# Nanobody design review: RNA polymerase sigma factor 70 region 4 type 2 domain-containing protein

The target is an RNA polymerase sigma factor 70 region 4 type 2 domain-containing protein from unclassified Acidobacteriota.

Target sequence: MKRTDTSALVEQARAGSAGALDALYGRCAGKLLPLIRLRMGRSLRTELESRDILQAVLLKSFERFEQFHGSETRSLMAWLARIAENEIRDRADYQGRGRRDAARRAPLEEAEALPGPVRSALTQAILNEQARRVEQALEALADGHREIILLRQFEELTFPEIAARLGKTEDACRMAFARAMTALTLQLATRT

Starting nanobody, numbered sequentially: QVQLQESGGGLVQPGGSLRLSCAASGFPLLFFAMGWFRQAPGKEREFVAASSSSSGSTNYADSVKGRFTISTDNAKNTVYLQMNSLNSGDTAVYYCAADLIILFWSRRADSYFYWGQGTQVTVSS

All structures and effects on binding described here are predicted by computation, and none is measured.

## Round 1: Phe31Ile, Arg107Tyr, Arg108Ser, Phe113Trp

With Phe31Ile, Arg107Tyr, Arg108Ser and Phe113Trp, the nanobody is predicted to bind worse than the starting design, which stays the parent, the design to build on. In the parent, Phe31 rests against target Arg133, Leu188 and Thr192, and Phe113 against target Phe177, Ala178 and Met181. The two arginines hydrogen-bond near the target's N-terminus. The variant cannot be placed reliably, so its contacts offer no explanation.

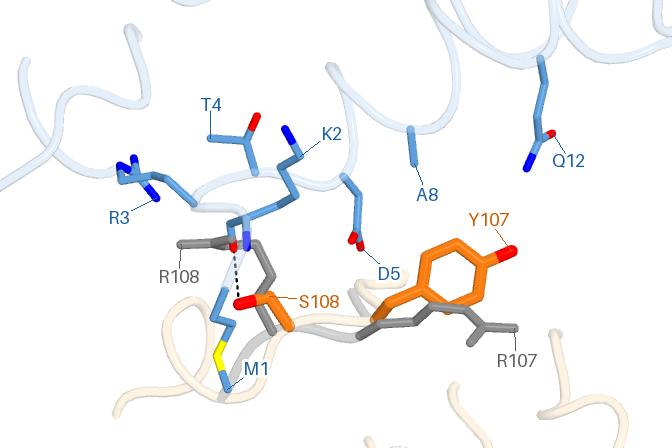
Arg108Ser and Arg107Tyr near target Arg3, Thr4 and Asp5, with old side chains gray, new ones orange and target residues blue. The close-ups each come from a single predicted structure, whose polar contacts are dashed; the text counts only contacts that most of the models share.

## Round 2: Phe32Leu, Ser111Tyr

Phe32Leu with Ser111Tyr is computed to be strongly unfavorable, and the parent stands. Binder Phe32 has no consistent target contact, and Ser111 only grazes target Gln153. Such sparse contacts do not explain the loss, and the variant's position on the target is uncertain.

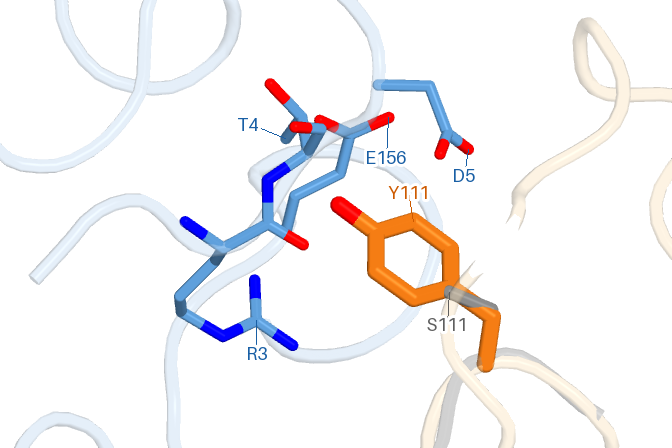
Ser111Tyr overlaid on the parent's pose, near target Arg3, Thr4, Asp5 and Glu156.

## Round 3: Phe31Tyr, Ile101Leu, Phe104Gly, Phe113Asn

The set Phe31Tyr, Ile101Leu, Phe104Gly and Phe113Asn is predicted to be very harmful and is dropped. The parent's Ile101 sits among target Ile149, Gln153, Phe154 and Leu184, while its Phe104 lies on target Gly26 and Arg27. All four mutations alter packing side chains, and without a dependable model of the new complex none can be singled out.

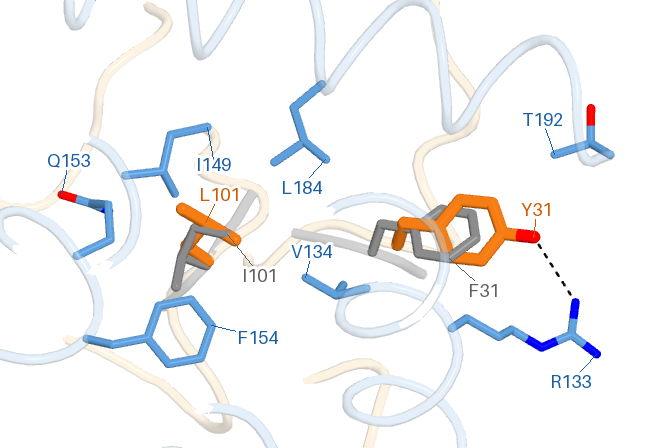
Ile101Leu and Phe31Tyr with target Arg133, Val134, Gln153, Phe154 and Leu184.

## Round 4: Pro28His, Leu103Phe, Phe113Glu

A variant carrying Pro28His, Leu103Phe and Phe113Glu is predicted to bind worse, leaving the parent in place. Binder Pro28 and Leu103 originally meet target Thr192 and Ala131, respectively. Glutamate at 113 would bring a charge toward the target's nonpolar Phe177 and Met181. That is a plausible cost, but the variant has no trustworthy pose to confirm it.

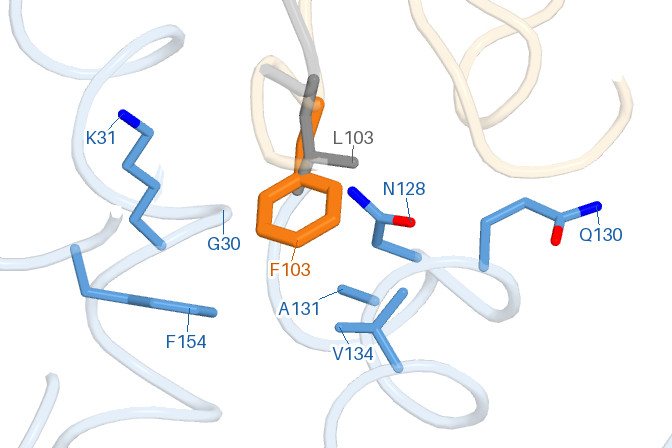
Leu103Phe near target Gly30, Lys31, Asn128 and Ala131.

## Round 5: Ile101Asp, Trp105Phe

Ile101Asp and Trp105Phe, both in CDR3, are together computed to be favorable, and this variant becomes the parent. Binder residue 101 leaves the largely hydrophobic patch around target Phe154 and, as aspartate, just brushes target Gln130. The backbone hydrogen bond from Trp105 to target Arg27 gives way to a glancing contact.

Elsewhere, binder Pro28, Phe32 and Leu100 gain packing on target Ala189, Leu188 and Val134, respectively. Leu100 loses target Met181 and Thr185, and Phe31 loses target Thr192. Since the new side chains touch so little, the benefit may come from this rearrangement.

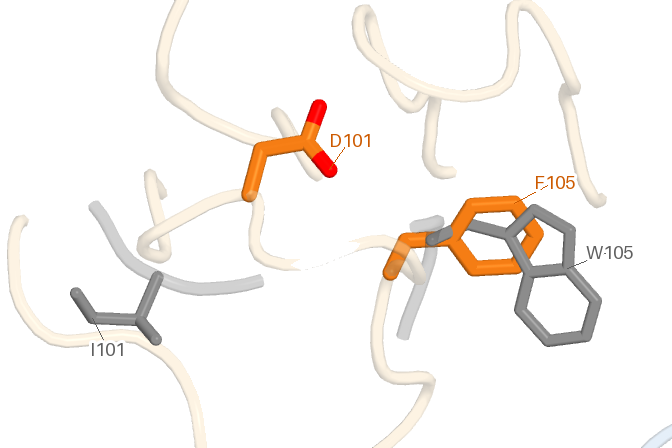
Ile101Asp and Trp105Phe, with the old binder overlaid on the new pose.

## Round 6: Leu29Ile, Phe31Tyr, Ser111Asp

Adding Leu29Ile, Phe31Tyr and Ser111Asp is predicted to be helpful, and all three carry forward. Binder residue 29 makes no lasting contact in either form. Tyr31 keeps the ring's packing on target Arg133 and Leu188, and meets Val134 in place of Gln130.

Binder residue 111 trades a hydrogen bond to target Asp5 for a salt bridge with target Lys2. This charge pairing may help offset the loss of two backbone hydrogen bonds, from Leu30 to target Gln130 and from Asp110 to target Arg152, though it is not tested alone.

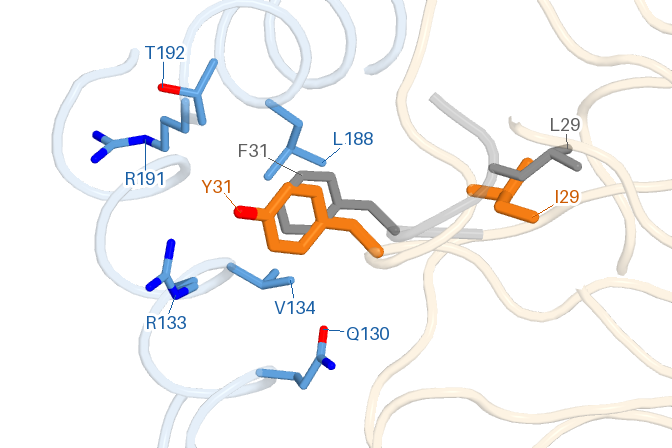
Phe31Tyr and Leu29Ile with target Gln130, Arg133, Val134 and Leu188.

## Round 7: Leu30Ser, Leu103Gly, Phe104Gly, Phe113Asn

With Leu30Ser, Leu103Gly, Phe104Gly and Phe113Asn, the design is predicted to bind better and takes over as parent. The glycines give up packing on target Gly26, Arg27, Gly30, Lys31 and Asn128. Asn113 still lies against target Phe177 and Met181. Binder Ser30 and Asp101 gain backbone hydrogen bonds to target Gln130, Tyr31 packs against that same residue, and Ile102 reaches target Val134.

A slimmer, more flexible CDR3 may let these neighbors settle closer. Phe31Tyr, Phe104Gly and Phe113Asn all belong to the rejected set of round 3, so a group's outcome need not hold for its members in another background.

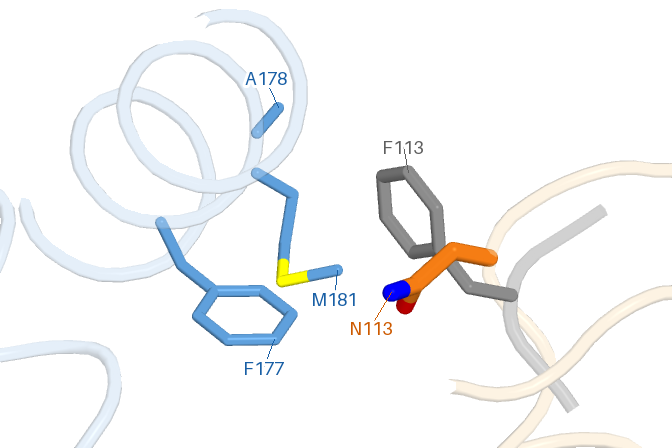
Phe113Asn beside target Phe177, Ala178 and Met181.

## Round 8: Ser106His, Arg108Gly

Ser106His plus Arg108Gly is predicted to be harmless but no real improvement, so the parent is retained. Binder residue 106 exchanges packing on target Lys2 for a light touch on Arg27, and residue 108 is marginal either way. The nanobody shifts, losing contacts such as Ser30's bond to target Gln130 while gaining others, including a backbone hydrogen bond from its Gly26 to target Thr185. These changes appear to cancel.

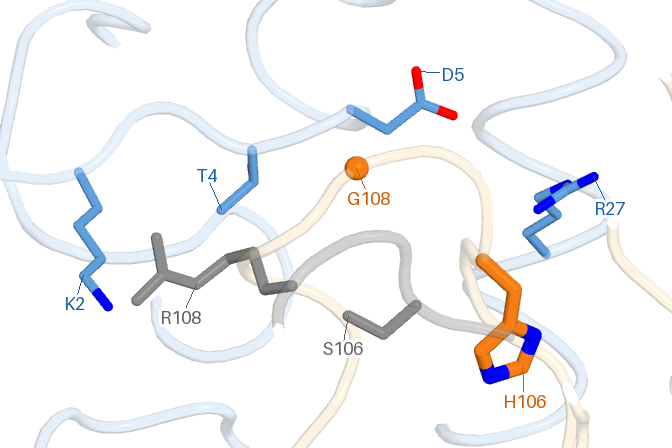
Ser106His and Arg108Gly near target Lys2, Thr4, Asp5 and Arg27.

## Round 9: Gly103Ala, Phe105Leu

Gly103Ala and Phe105Leu are jointly computed to be unfavorable and are not kept. Ala103 adds packing on target Arg27 and Lys31, but Leu105 lacks the backbone-to-backbone hydrogen bond that Phe105 now makes with target Met1. As the pose moves, binder Asp101 loses its bond to target Gln130, and Ile102 leaves target Gln153 while bonding through its backbone to target Asn128. The new contacts seem worth less than those displaced.

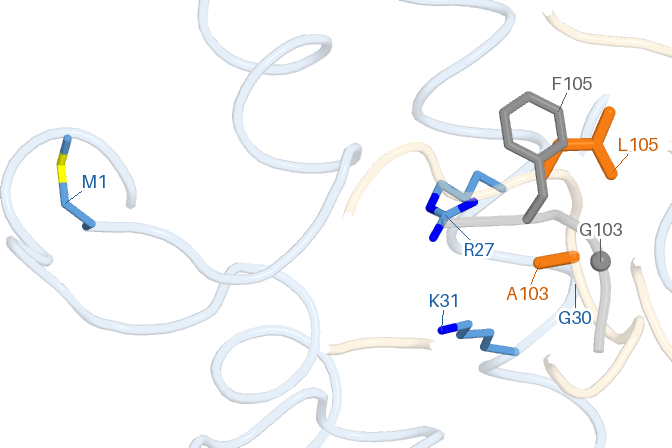
Gly103Ala and Phe105Leu with target Met1, Arg27, Gly30 and Lys31.

## Round 10: Asp101Ala, Arg107Leu

The pair Asp101Ala and Arg107Leu is predicted to be harmful, and the parent is unchanged. Leu107 keeps the contact with target Asp5 and adds Thr4. Ala101, however, loses the bond to target Gln130, and binder Ile102 again parts from target Gln153. Because the lost bond uses the binder's backbone, aspartate may act indirectly, by shaping the loop.

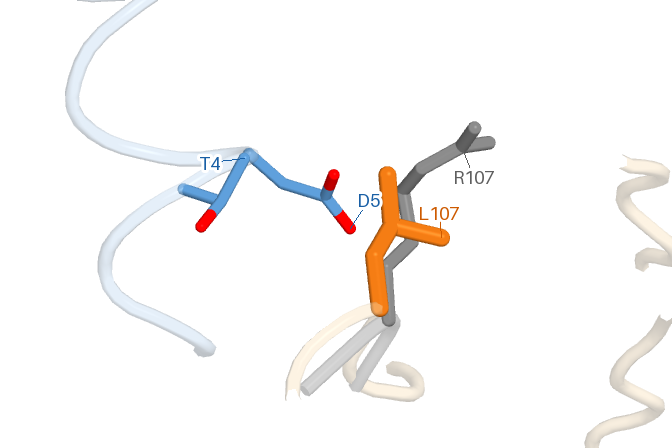
Arg107Leu beside target Thr4 and Asp5.

## Round 11: Phe27Met, Ser30Thr, Gly103Leu

With Phe27Met, Ser30Thr and Gly103Leu, the nanobody is predicted to bind much worse, so these are discarded. Met27 preserves the packing on target Thr185, and Thr30 the backbone bond to target Gln130. Leu103 presses against target Arg27, Gly30 and Lys31, while binder Ile102 loses target Val134 and Gln153, and Tyr31 loses target Gln130. As in round 9, a side chain at 103 coincides with Ile102 losing packing, which suggests that bulk here unseats its neighbor.

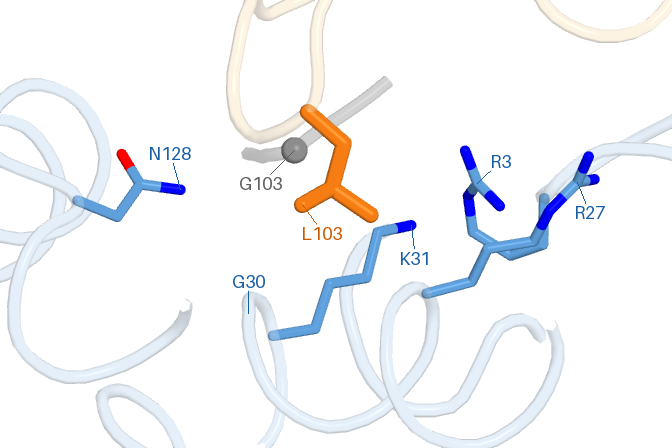
Gly103Leu near target Arg27, Gly30, Lys31 and Asn128.

## Round 12: Leu100Ser, Asp101Asn, Ser106Asp

Combining Leu100Ser, Asp101Asn and Ser106Asp is computed to be highly unfavorable, and the parent remains. Its Leu100 contacts target Val134 and Leu184, its Asp101 bonds to target Gln130, and its Ser106 meets target Lys2. A small, polar serine at 100 would probably cover that hydrophobic surface poorly, although no reliable complex emerges to show it.

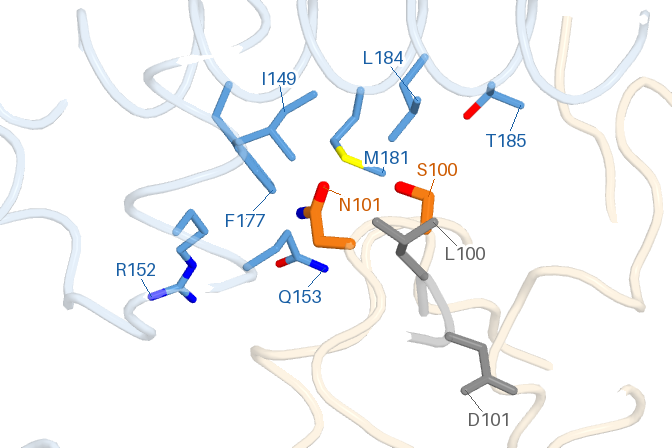
Leu100Ser and Asp101Asn overlaid on the parent's pose, with target Ile149, Gln153, Met181 and Leu184.

## Round 13: Gly26Ala, Ser30Gly, Ile102Thr

The Gly26Ala, Ser30Gly and Ile102Thr variant is predicted to bind worse and is set aside. Binder residue 26 stays peripheral, and Gly30 retains the backbone bond to target Gln130. Ile102 spans target Lys31, Val134, Gln153 and Phe154, whereas the smaller, more polar threonine holds only Lys31 and Phe154. That reduced reach is the likeliest cost, despite new packing by binder Arg108 on target Lys2 and Arg3.

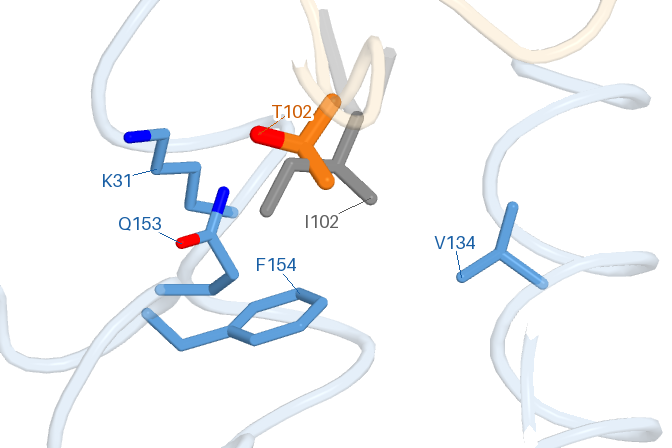
Ile102Thr among target Lys31, Val134, Gln153 and Phe154.

## Round 14: Ser30Gly, Ile102Glu, Tyr114Gln

Together, Ser30Gly, Ile102Glu and Tyr114Gln are predicted to be severely harmful, and none is adopted. The parent's Tyr114 lies against target Thr185 and hydrogen-bonds both to it and to the backbone of target Met181. Glutamine may not reproduce that geometry, and Glu102 would put a charge beside target Val134 and Phe154. Both explanations are tentative, since the variant's binding mode is unresolved.

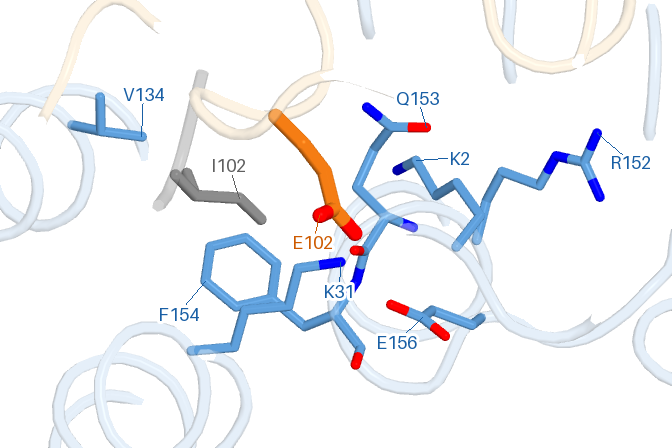
Ile102Glu overlaid on the parent's pose, near target Lys31, Val134, Gln153 and Phe154.

## Round 15: Ser30Pro, Phe32Lys, Ser54His, Asp99Lys

Ser30Pro, Phe32Lys, Ser54His and Asp99Lys give a design predicted to bind far worse than the parent, which is kept. Binder Ser30 and the CDR2 residue Ser54 both engage target Gln130, Phe32 covers target Leu188, and Asp99 hydrogen-bonds to target Gln153. The variant has no convincing placement. A constrained backbone, extra bulk, a lost ring or a reversed charge could each contribute.

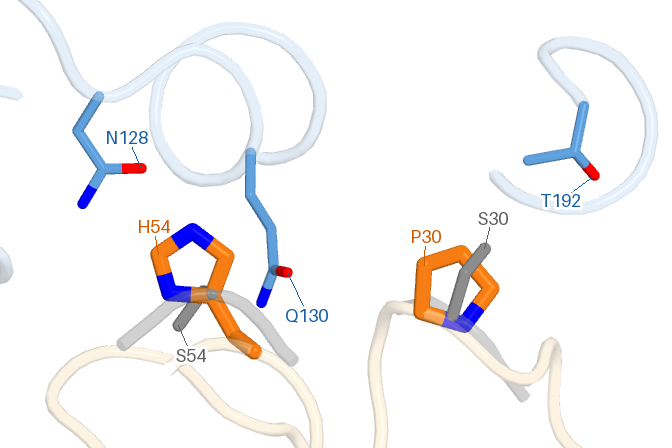
Ser54His and Ser30Pro with target Asn128, Gln130 and Thr192.

## Round 16: Asp101Asn, Tyr114Gly

Asp101Asn with Tyr114Gly is computed to be very unfavorable, so the parent holds. Glycine removes the ring and hydroxyl that the binder presents to target Met181 and Thr185, and asparagine neutralizes the residue whose backbone bonds to target Gln130. The pose is too uncertain to separate these effects, and both positions are also mutated in earlier rejected variants.

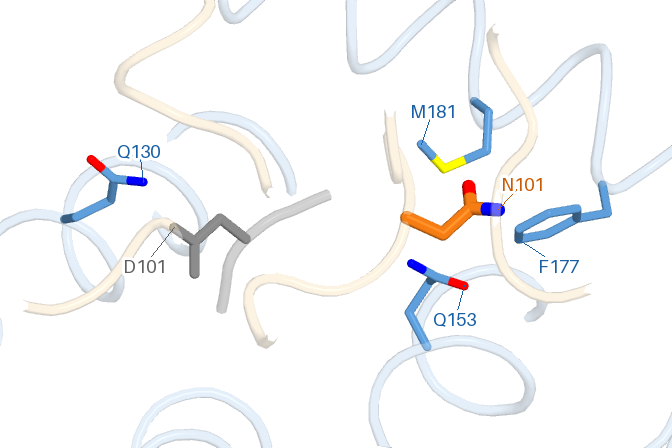
Asp101Asn overlaid on the parent's pose, with target Gln130, Gln153, Phe177 and Met181.

## Round 17: Tyr31Pro, Phe32Lys, Asp99Asn

Introducing Tyr31Pro, Phe32Lys and Asp99Asn is predicted to be strongly harmful, and the variant is rejected. It removes two CDR1 rings that lie on target Leu188 and alters the binder's hydrogen-bond partner for target Gln153. No pose is well supported. Round 15 also changes positions 32 and 99 with a large loss, hinting that at least one matters.

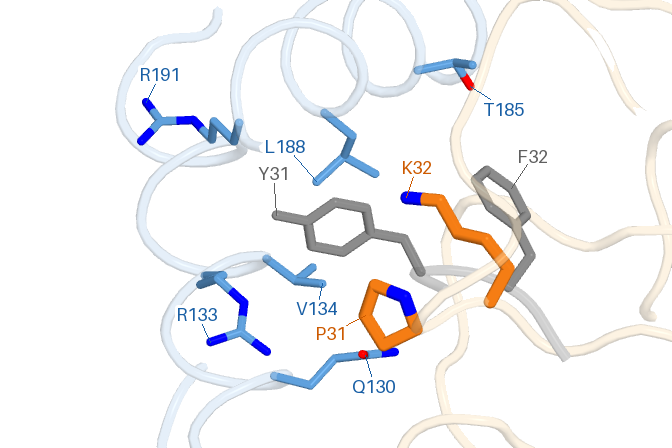
Tyr31Pro and Phe32Lys overlaid on the parent's pose, near target Gln130, Arg133 and Leu188.

## The mutations carried forward

The best design is the parent from round 7, carrying Leu29Ile, Leu30Ser, Phe31Tyr, Ile101Asp, Leu103Gly, Phe104Gly, Trp105Phe, Ser111Asp and Phe113Asn. It is predicted to bind far better than the start, with moderate confidence in the modelled interface.

Final sequence: QVQLQESGGGLVQPGGSLRLSCAASGFPISYFAMGWFRQAPGKEREFVAASSSSSGSTNYADSVKGRFTISTDNAKNTVYLQMNSLNSGDTAVYYCAADLDIGGFSRRADDYNYWGQGTQVTVSS

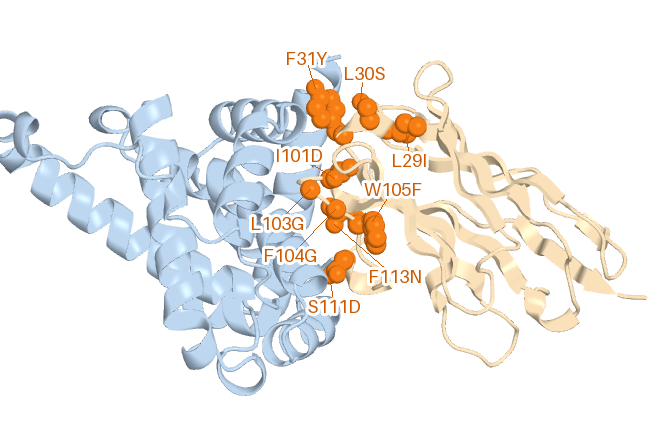
The whole final complex, with the target pale blue, the binder pale orange and side chains that differ from the start as orange spheres.

## What the target wants

The predictions favor hydrophobic and aromatic side chains against the target's helices: Leu100 on target Val134 and Leu184, Ile102 on target Val134 and Phe154, and Tyr31 and Phe32 on target Leu188.

Around this core they favor polar anchors. Binder Tyr114 hydrogen-bonds to target Met181 and Thr185, and Asp99 to target Gln153, while the backbones of Ser30 and Asp101 engage target Gln130. In the final model, binder Asp111 forms its salt bridge with target Arg152 and packs against target Lys2.

The predictions also favor glycines at binder 103 and 104, and tolerate the paired change at 106 and 108. They argue against restoring bulk at 103, placing polar residues at 100 or 102, removing the rings at 31, 32 or 114, and replacing the aspartates at 99 or 101. Extra packing near target Arg27 appears a poor trade when it disturbs Ile102. Every round changes several residues, so each of these preferences is an inference from combinations.